Researcher: The target is a ParB/Sulfiredoxin domain-containing protein from Candidatus Saccharibacteria.

Target sequence: MKPKLKQEDYFFPFEWNEKAIWKIDAPVTDIELSQIEWLLDVDWFGTDEHPLTPNEVMANPELDPDHFKRIETADLSYPIDLGLNPRVNKLVPFDGLHRMCKAKLLGMEKIHCRMIPIEKAMRSDNTNGCSRLSAD

Starting minibinder sequence: QDILDDPDNQQIAYDAITLAQDAYKNPNDPDREAASDRLIEIYRLLMSNDPAKFEEGKKALPEVAKAYRARKRALAQ

In silico complex, binder last:
Amino acid sequence: MKPKLKQEDYFFPFEWNEKAIWKIDAPVTDIELSQIEWLLDVDWFGTDEHPLTPNEVMANPELDPDHFKRIETADLSYPIDLGLNPRVNKLVPFDGLHRMCKAKLLGMEKIHCRMIPIEKAMRSDNTNGCSRLSAD
Amino acid sequence: QDILDDPDNQQIAYDAITLAQDAYKNPNDPDREAASDRLIEIYRLLMSNDPAKFEEGKKALPEVAKAYRARKRALAQ
Repeated sequence: MKPKLKQEDYFFPFEWNEKAIWKIDAPVTDIELSQIEWLLDVDWFGTDEHPLTPNEVMANPELDPDHFKRIETADLSYPIDLGLNPRVNKLVPFDGLHRMCKAKLLGMEKIHCRMIPIEKAMRSDNTNGCSRLSAD
Repeated sequence: QDILDDPDNQQIAYDAITLAQDAYKNPNDPDREAASDRLIEIYRLLMSNDPAKFEEGKKALPEVAKAYRARKRALAQ
């Protein structure tokens, strides 16, 4: 049995707000989905008592219908926002988890992304910020 | 081995950026941006993918952090 990855291991080490991240100027590029698909085995969805991974929700939409609807309606014309998380030395999204899921469901090889310097992210206006990945 | 694949080294970088945000958000510090910039400089050394720069940042962080914490305590009184 493969243990789920715990979301708290991947929180950025500072408070941030995804809408403030959107305002940071960064170029759009592409990333291979295979480089970031491991994130879909992190328990971002569900509840503390019943955590769910995006892969589990995509396999069984009735487990979390709200998140599955967000995956289905995600707009892939908007690049996802990624940062190098020094806590784990891995790229982790500030925004775009549902778009990553949709790209996987569509069998895409790459996804549009922006690489956000985390020193700019940590200075963003985060009045309602969160140190964890925010669902869209 | 990538230097930052070691969890102990990850923690050093984590500490630097956490303090940089703490410094930036201090409402009592009229020089909060400059204090944060010192810690970001250390953070950039730690993240440079250069062993010599990593060691430079690792050596600098305890002294800068100590000075920052003392300043923060003084400003809170």

Modeller: All structures and binding effects here come from computation rather than measurement.

Researcher: The starting design is the template, and its Lys25 hydrogen-bonds to target Asn126. Could p.Lys25Phe cost the binder some of its grip?

Modeller: Yes, the predicted grip loosens, and the template stays. The candidate has no reliable bound structure, but phenylalanine cannot form that hydrogen bond and probably suits this polar spot poorly.

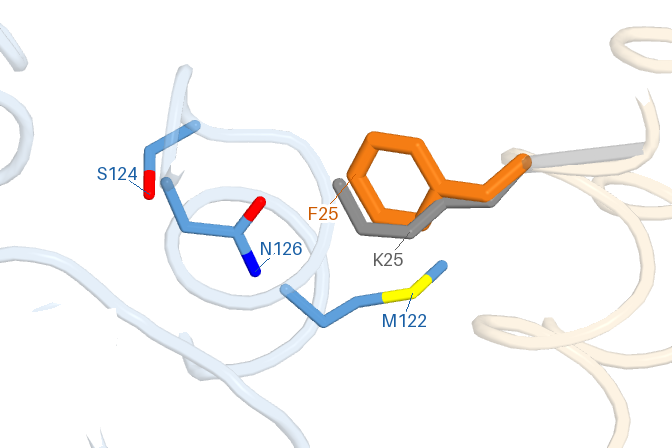
The p.Lys25Phe candidate is laid onto the template's pose, with the old side chain gray, the new one orange, and target Met122, Ser124 and Asn126 blue. The close-ups each come from a single predicted structure, whose polar contacts are dashed; the discussion ignores those that don't recur across predictions.

Researcher: Binder Arg44, in the second helix, forms a salt bridge with target Glu119. Gain, loss or no change from p.Arg44Met?

Modeller: A predicted loss, so Arg44 stays. The binder's placement becomes uncertain, plausibly because neutral methionine leaves the target's glutamate without its positive partner.

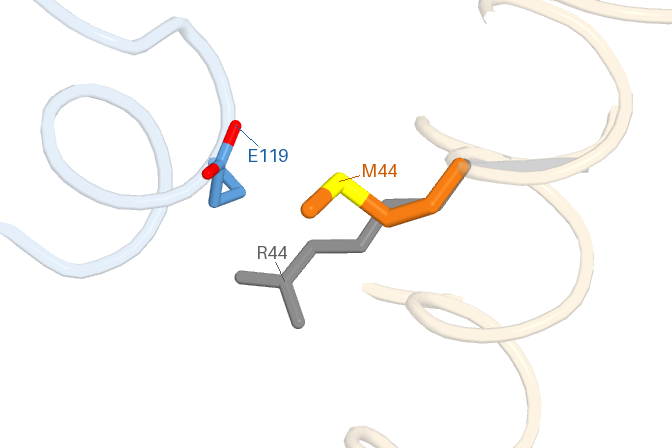
The p.Arg44Met substitution is shown beside target Glu119.

Researcher: Binder Glu33 makes a salt bridge with target Arg123. Does p.Glu33Pro strengthen the hold on the target?

Modeller: No, computed binding stays roughly where it was, and the template is unchanged. Proline's backbone hydrogen-bonds to target Arg123, while binder Thr18 loses its bond to target Pro13. This salt bridge appears dispensable.

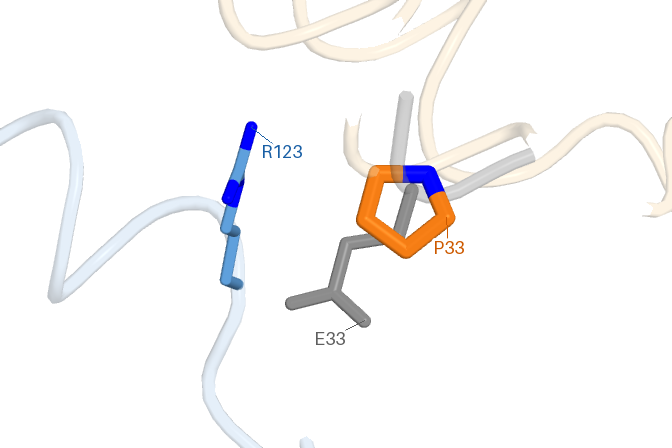
Target Arg123 appears with p.Glu33Pro.

Researcher: Binder Leu39, also in the second helix, has no steady target contact. Could p.Leu39Phe weaken the grip?

Modeller: No, the modelled grip stays as before, and Leu39 is retained. Binder Ile17 gains contact with target Ile118, but phenylalanine itself finds no lasting partner, which may explain the indifference.

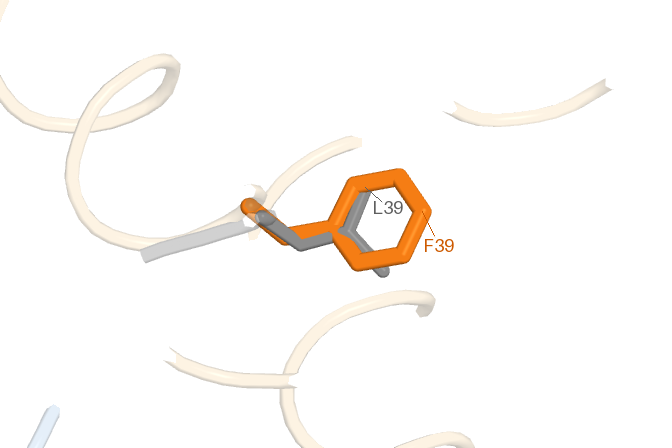
Around p.Leu39Phe, no target residue is close enough to draw.

Researcher: Binder Ala20 rests against target Met122, and binder Arg44 pairs with target Glu119. Gain, loss or no change from p.Ala20Phe + p.Arg44Lys?

Modeller: A computed loss, and neither is kept. No dependable complex emerges. The ring may crowd the methionine, or the shorter lysine may reach the glutamate poorly, but their effects cannot be separated.

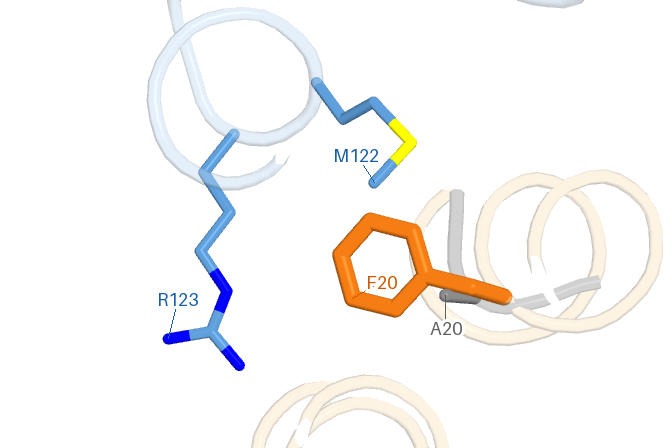
The p.Ala20Phe substitution is shown with target Met122 and Arg123.

Researcher: Binder Ile40 touches target Glu119 and Met122, while binder Met47 lies against target Leu84 and Pro86. Does p.Ile40Asn + p.Met47Trp strengthen binding?

Modeller: No, predicted binding gets weaker, so both are dropped. The new contacts are uncertain. Asparagine puts a polar amide where a hydrocarbon packed, and tryptophan replaces a flexible chain with a bulky ring. Either could be responsible.

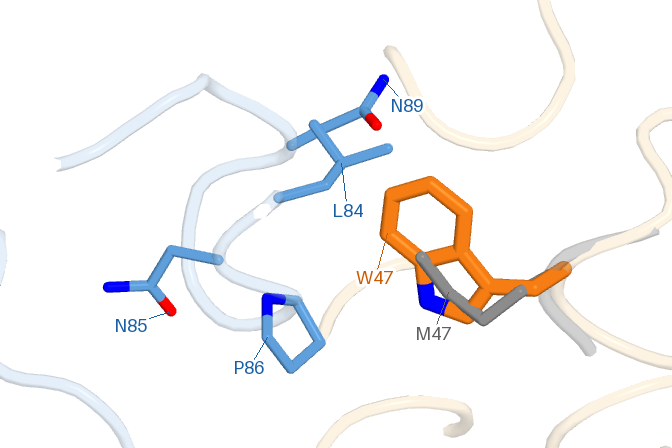
Target Leu84, Asn85, Pro86 and Asn89 accompany p.Met47Trp.

Researcher: Binder Thr18 hydrogen-bonds to the backbone of target Pro13, and binder Ile40 still meets target Glu119 and Met122. Could p.Thr18Ser + p.Ile40Val cost some grip?

Modeller: No, the predicted grip tightens, and this candidate becomes the template. Serine keeps the bond and nestles against target Pro13, while valine retains only target Glu119. Binder Tyr14 gains a hydrogen bond to target Arg87, and binder Ile17 reaches target Ile118. Smaller side chains of similar chemistry may let the helices settle better, though neither substitution can be credited alone.

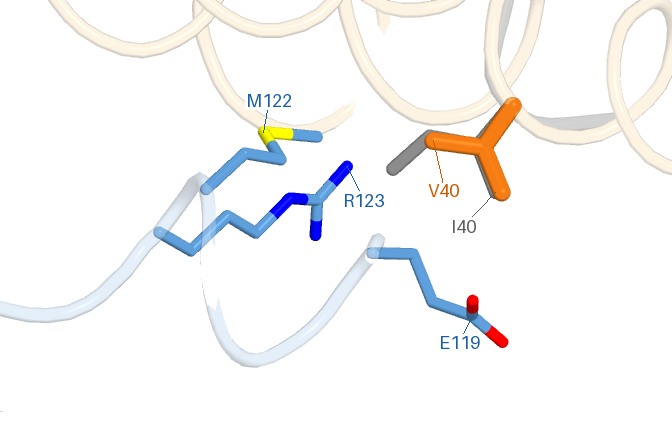
The p.Ile40Val substitution appears with target Glu119, Met122 and Arg123.

Researcher: Binder Gln10, in the first helix, lies against target Arg87 and Val88. Gain, loss or no change from p.Gln10Met?

Modeller: A large predicted loss, so Gln10 stays. The candidate cannot be placed reliably. Methionine is similar in size, which suggests that the polar amide matters beside this target loop.

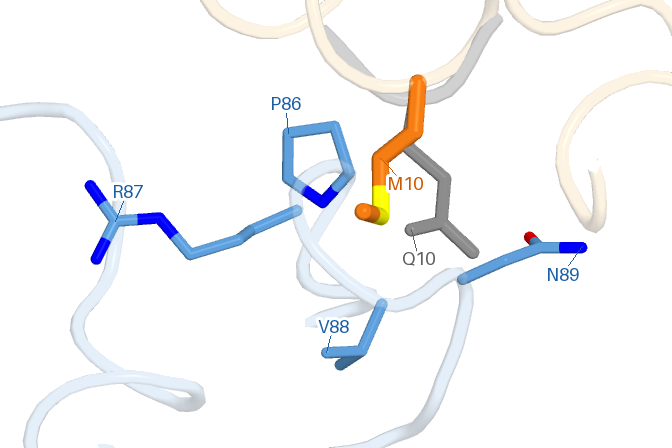
Target Pro86, Arg87, Val88 and Asn89 are drawn around p.Gln10Met.

Researcher: Binder Tyr24 leans on target Arg123. Does p.Tyr24Arg strengthen the hold?

Modeller: Yes, it strengthens modelled binding and enters the template. Arginine touches target Met122 and Arg123, and binder Lys25 gains a salt bridge with target Asp125. However, binder Arg24 and Arg44 both sit near the like charge of target Arg123, which loses its hydrogen bond with binder Ser36. These mixed contacts do not clearly explain the gain.

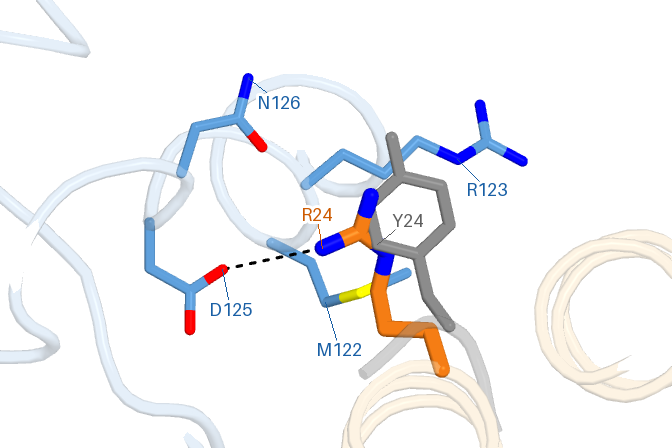
The p.Tyr24Arg substitution is shown with target Met122, Arg123, Asp125 and Asn126.

Researcher: Binder Ala13 only grazes target Pro86. Could p.Ala13Leu loosen the grip?

Modeller: Yes, the computed grip loosens sharply, and alanine stays. No trustworthy bound arrangement remains. There is probably too little room for leucine between the first helix and the target loop, so a light contact need not mean space to fill.

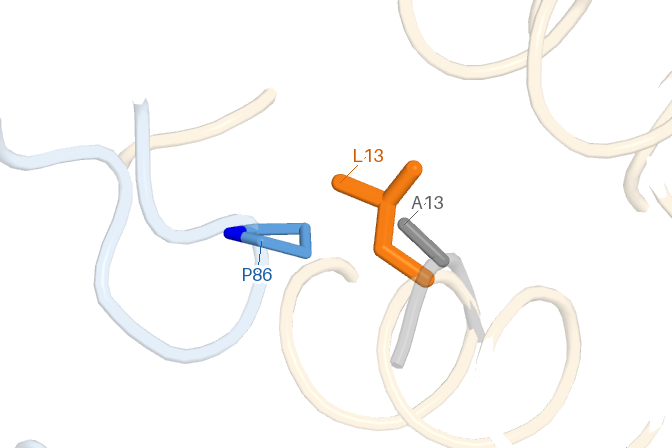
Target Pro86 is drawn beside p.Ala13Leu.

Researcher: Binder Gln21 contacts target Phe14, Glu15 and Met122, hydrogen-bonding to the backbones of the latter two. Gain, loss or no change from p.Gln21Tyr?

Modeller: A predicted gain, carried into the template. Tyrosine keeps that packing and the bond to target Glu15. Binder Gln10 reaches target Asn89, binder Ile17 trades target Pro13 and Phe14 for Glu119, and binder Tyr14 loses its bond to target Arg87. The ring may cover this partly hydrophobic patch better while preserving a polar anchor.

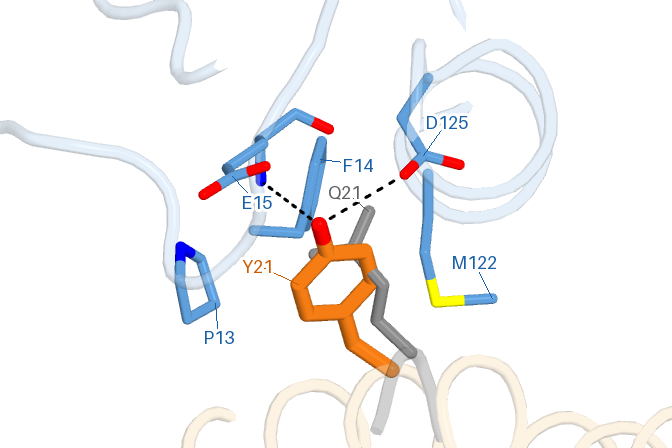
The p.Gln21Tyr substitution appears with target Pro13, Phe14, Glu15, Met122 and Asp125.

Researcher: Binder Tyr21 now covers target Phe14, Glu15 and Met122, with that backbone bond. Does p.Tyr21Leu strengthen binding?

Modeller: No, predicted binding gets much weaker, so tyrosine remains. The candidate's position on the target is unresolved. Leucine offers neither a broad ring nor a hydrogen-bonding side chain, suggesting that hydrophobicity alone is insufficient here.

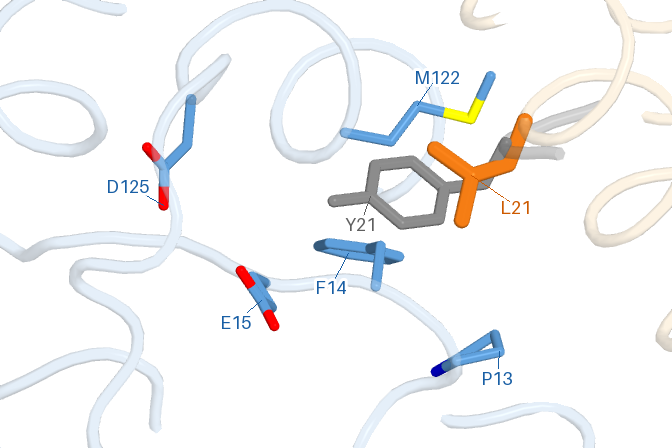
Target Pro13, Phe14, Glu15, Met122 and Asp125 accompany p.Tyr21Leu.

Researcher: Binder Tyr43, in the second helix, sits against target Pro86 and Ile118. Could p.Tyr43Phe cost some grip?

Modeller: No, the modelled grip tightens, and the template takes Phe43. The ring now meets target Ile118 and Glu119. Binder Gln10 and Tyr14 pick up target Pro86, and binder Ile17 regains target Phe14. Removing the hydroxyl may let the ring sit more comfortably in largely nonpolar surroundings.

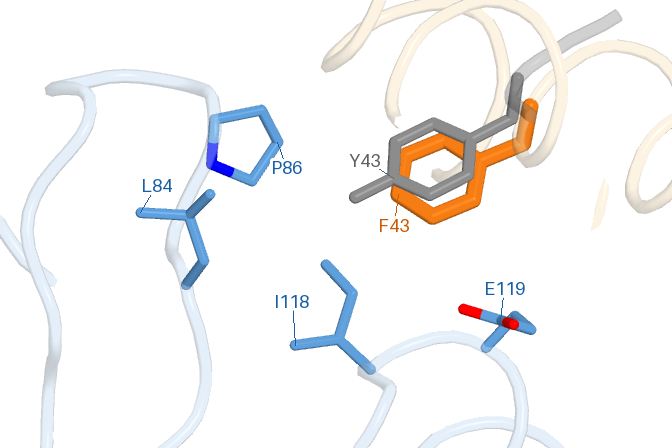
The p.Tyr43Phe substitution is shown with target Leu84, Pro86, Ile118 and Glu119.

Researcher: With binder Phe43 against target Ile118 and Glu119, is it gain, loss or no change from p.Phe43Leu?

Modeller: A computed loss, so phenylalanine stays. Leucine touches only target Ile118, and binder Ile17 and Arg44 also lose their packing against target Glu119. New contacts elsewhere, including a bond from binder Tyr14 to the backbone of target Phe11, apparently cannot make up for the ring's broader surface.

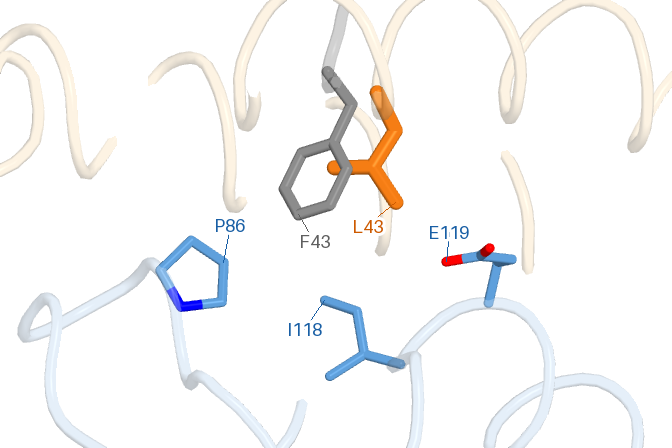
Target Pro86, Ile118 and Glu119 appear with p.Phe43Leu.

Researcher: Binder Tyr14 touches target Pro13, Pro86 and Arg87. Does p.Tyr14Trp strengthen the hold?

Modeller: Yes, predicted binding strengthens, and Trp14 joins the template. It lies against target Phe12, Pro13 and Arg87, and its larger ring system may span these two target loops better. The gain comes even though target Asp125 loses its hydrogen bond with binder Tyr21 and its salt bridge with binder Lys25.

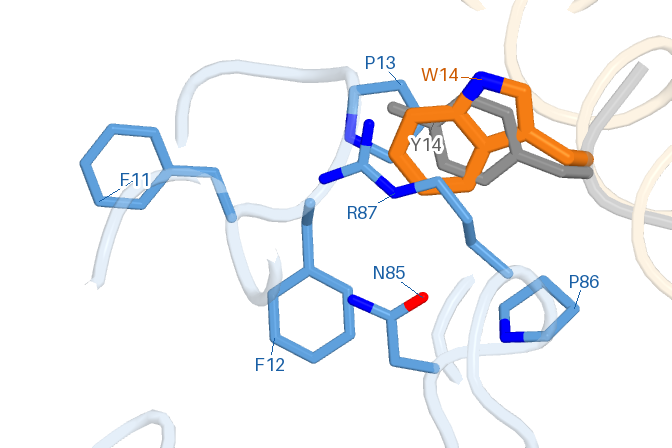
The p.Tyr14Trp substitution is drawn among target Phe11, Phe12, Pro13, Asn85, Pro86 and Arg87.

Researcher: Binder Glu33 now only brushes target Arg123 and Asn126. Could p.Glu33His weaken the grip?

Modeller: No, the expected grip stays about the same, and Glu33 is retained. Histidine makes no steady target contact, and binder Asp2 loses a hydrogen bond to target Asn89. As with proline, the result suggests that this side chain contributes little.

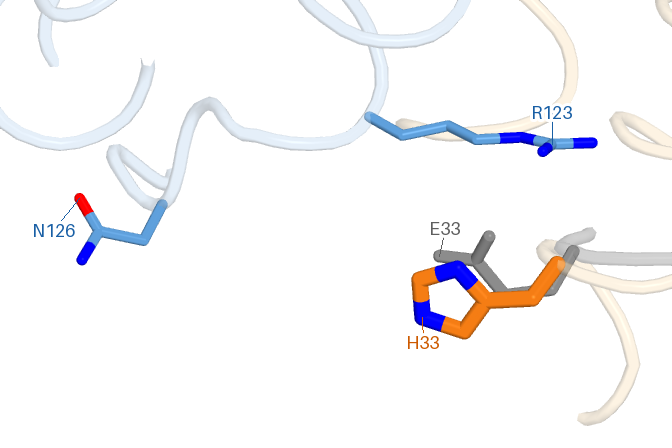
Target Arg123 and Asn126 are shown with p.Glu33His.

Researcher: Binder Arg24 contacts target Arg123 and Asn126 and hydrogen-bonds to the former's backbone. Gain, loss or no change from p.Arg24Phe?

Modeller: Essentially no predicted change, so arginine stays. Phenylalanine simply rests on target Arg123, suggesting that neither the charge nor the bond is essential. The contacts leave open why tyrosine fares worse in an earlier template.

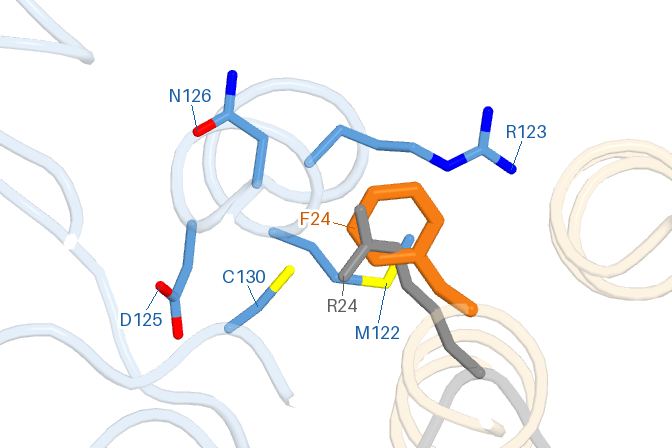
The p.Arg24Phe substitution appears with target Met122, Arg123, Asp125, Asn126 and Cys130.

Researcher: Binder Phe43 still meets target Ile118 and Glu119. Does p.Phe43Tyr strengthen binding in this template?

Modeller: No, computed binding weakens, and Phe43 is kept. Tyrosine touches the same residues, but binder Ala13 loses contact with target Pro86. The hydroxyl is thus disfavored in both directions of the swap, perhaps because it is costly to shield from water.

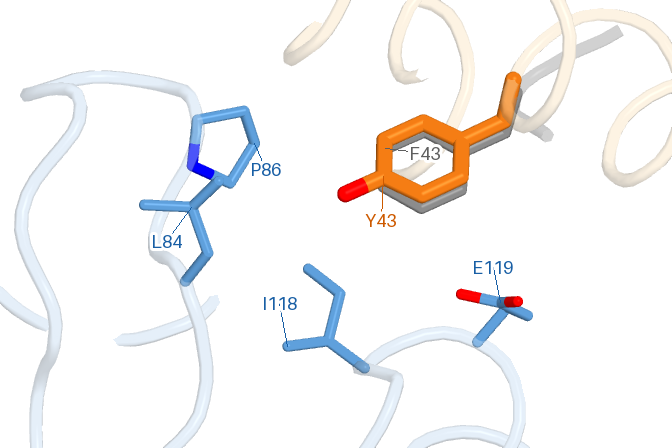
Target Leu84, Pro86, Ile118 and Glu119 are drawn with p.Phe43Tyr.

Researcher: Which design is best overall?

Modeller: The template carrying p.Tyr14Trp + p.Thr18Ser + p.Gln21Tyr + p.Tyr24Arg + p.Ile40Val + p.Tyr43Phe. It is predicted to bind far better than the start, with a confidently modelled interface.

Final sequence: QDILDDPDNQQIAWDAISLAYDARKNPNDPDREAASDRLVEIFRLLMSNDPAKFEEGKKALPEVAKAYRARKRALAQ

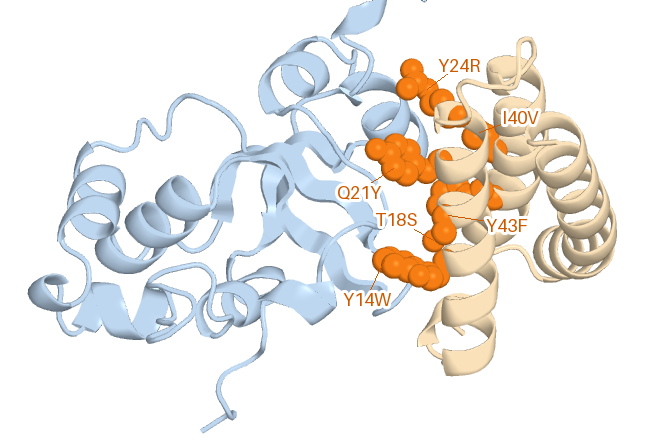
The whole final complex shows the target in pale blue and the binder in pale orange, with side chains that differ from the start as orange spheres.

Researcher: What does this target want from a binder?

Modeller: The predictions favor aromatic side chains matched to their sites: binder Trp14 across target Phe12, Pro13 and Arg87, binder Tyr21 over target Phe14 and Met122 with a bond to the Glu15 backbone, and binder Phe43 against target Ile118 and Glu119.

Around these, they favor polar Gln10, small Ala13, and Ser18 together with Val40 on the binder. Binder Ile17 and Met47 supply further packing, while binder Asp37 and Arg44 pair with target Arg123 and Glu119, respectively. Binder position 24 accepts arginine or phenylalanine, and positions 33 and 39 tolerate the substitutions tried.

On the binder, the predictions argue against leucine at 13, 21 or 43, tyrosine at 43, and the hydrophobic replacements tried for Gln10, Lys25 and Arg44.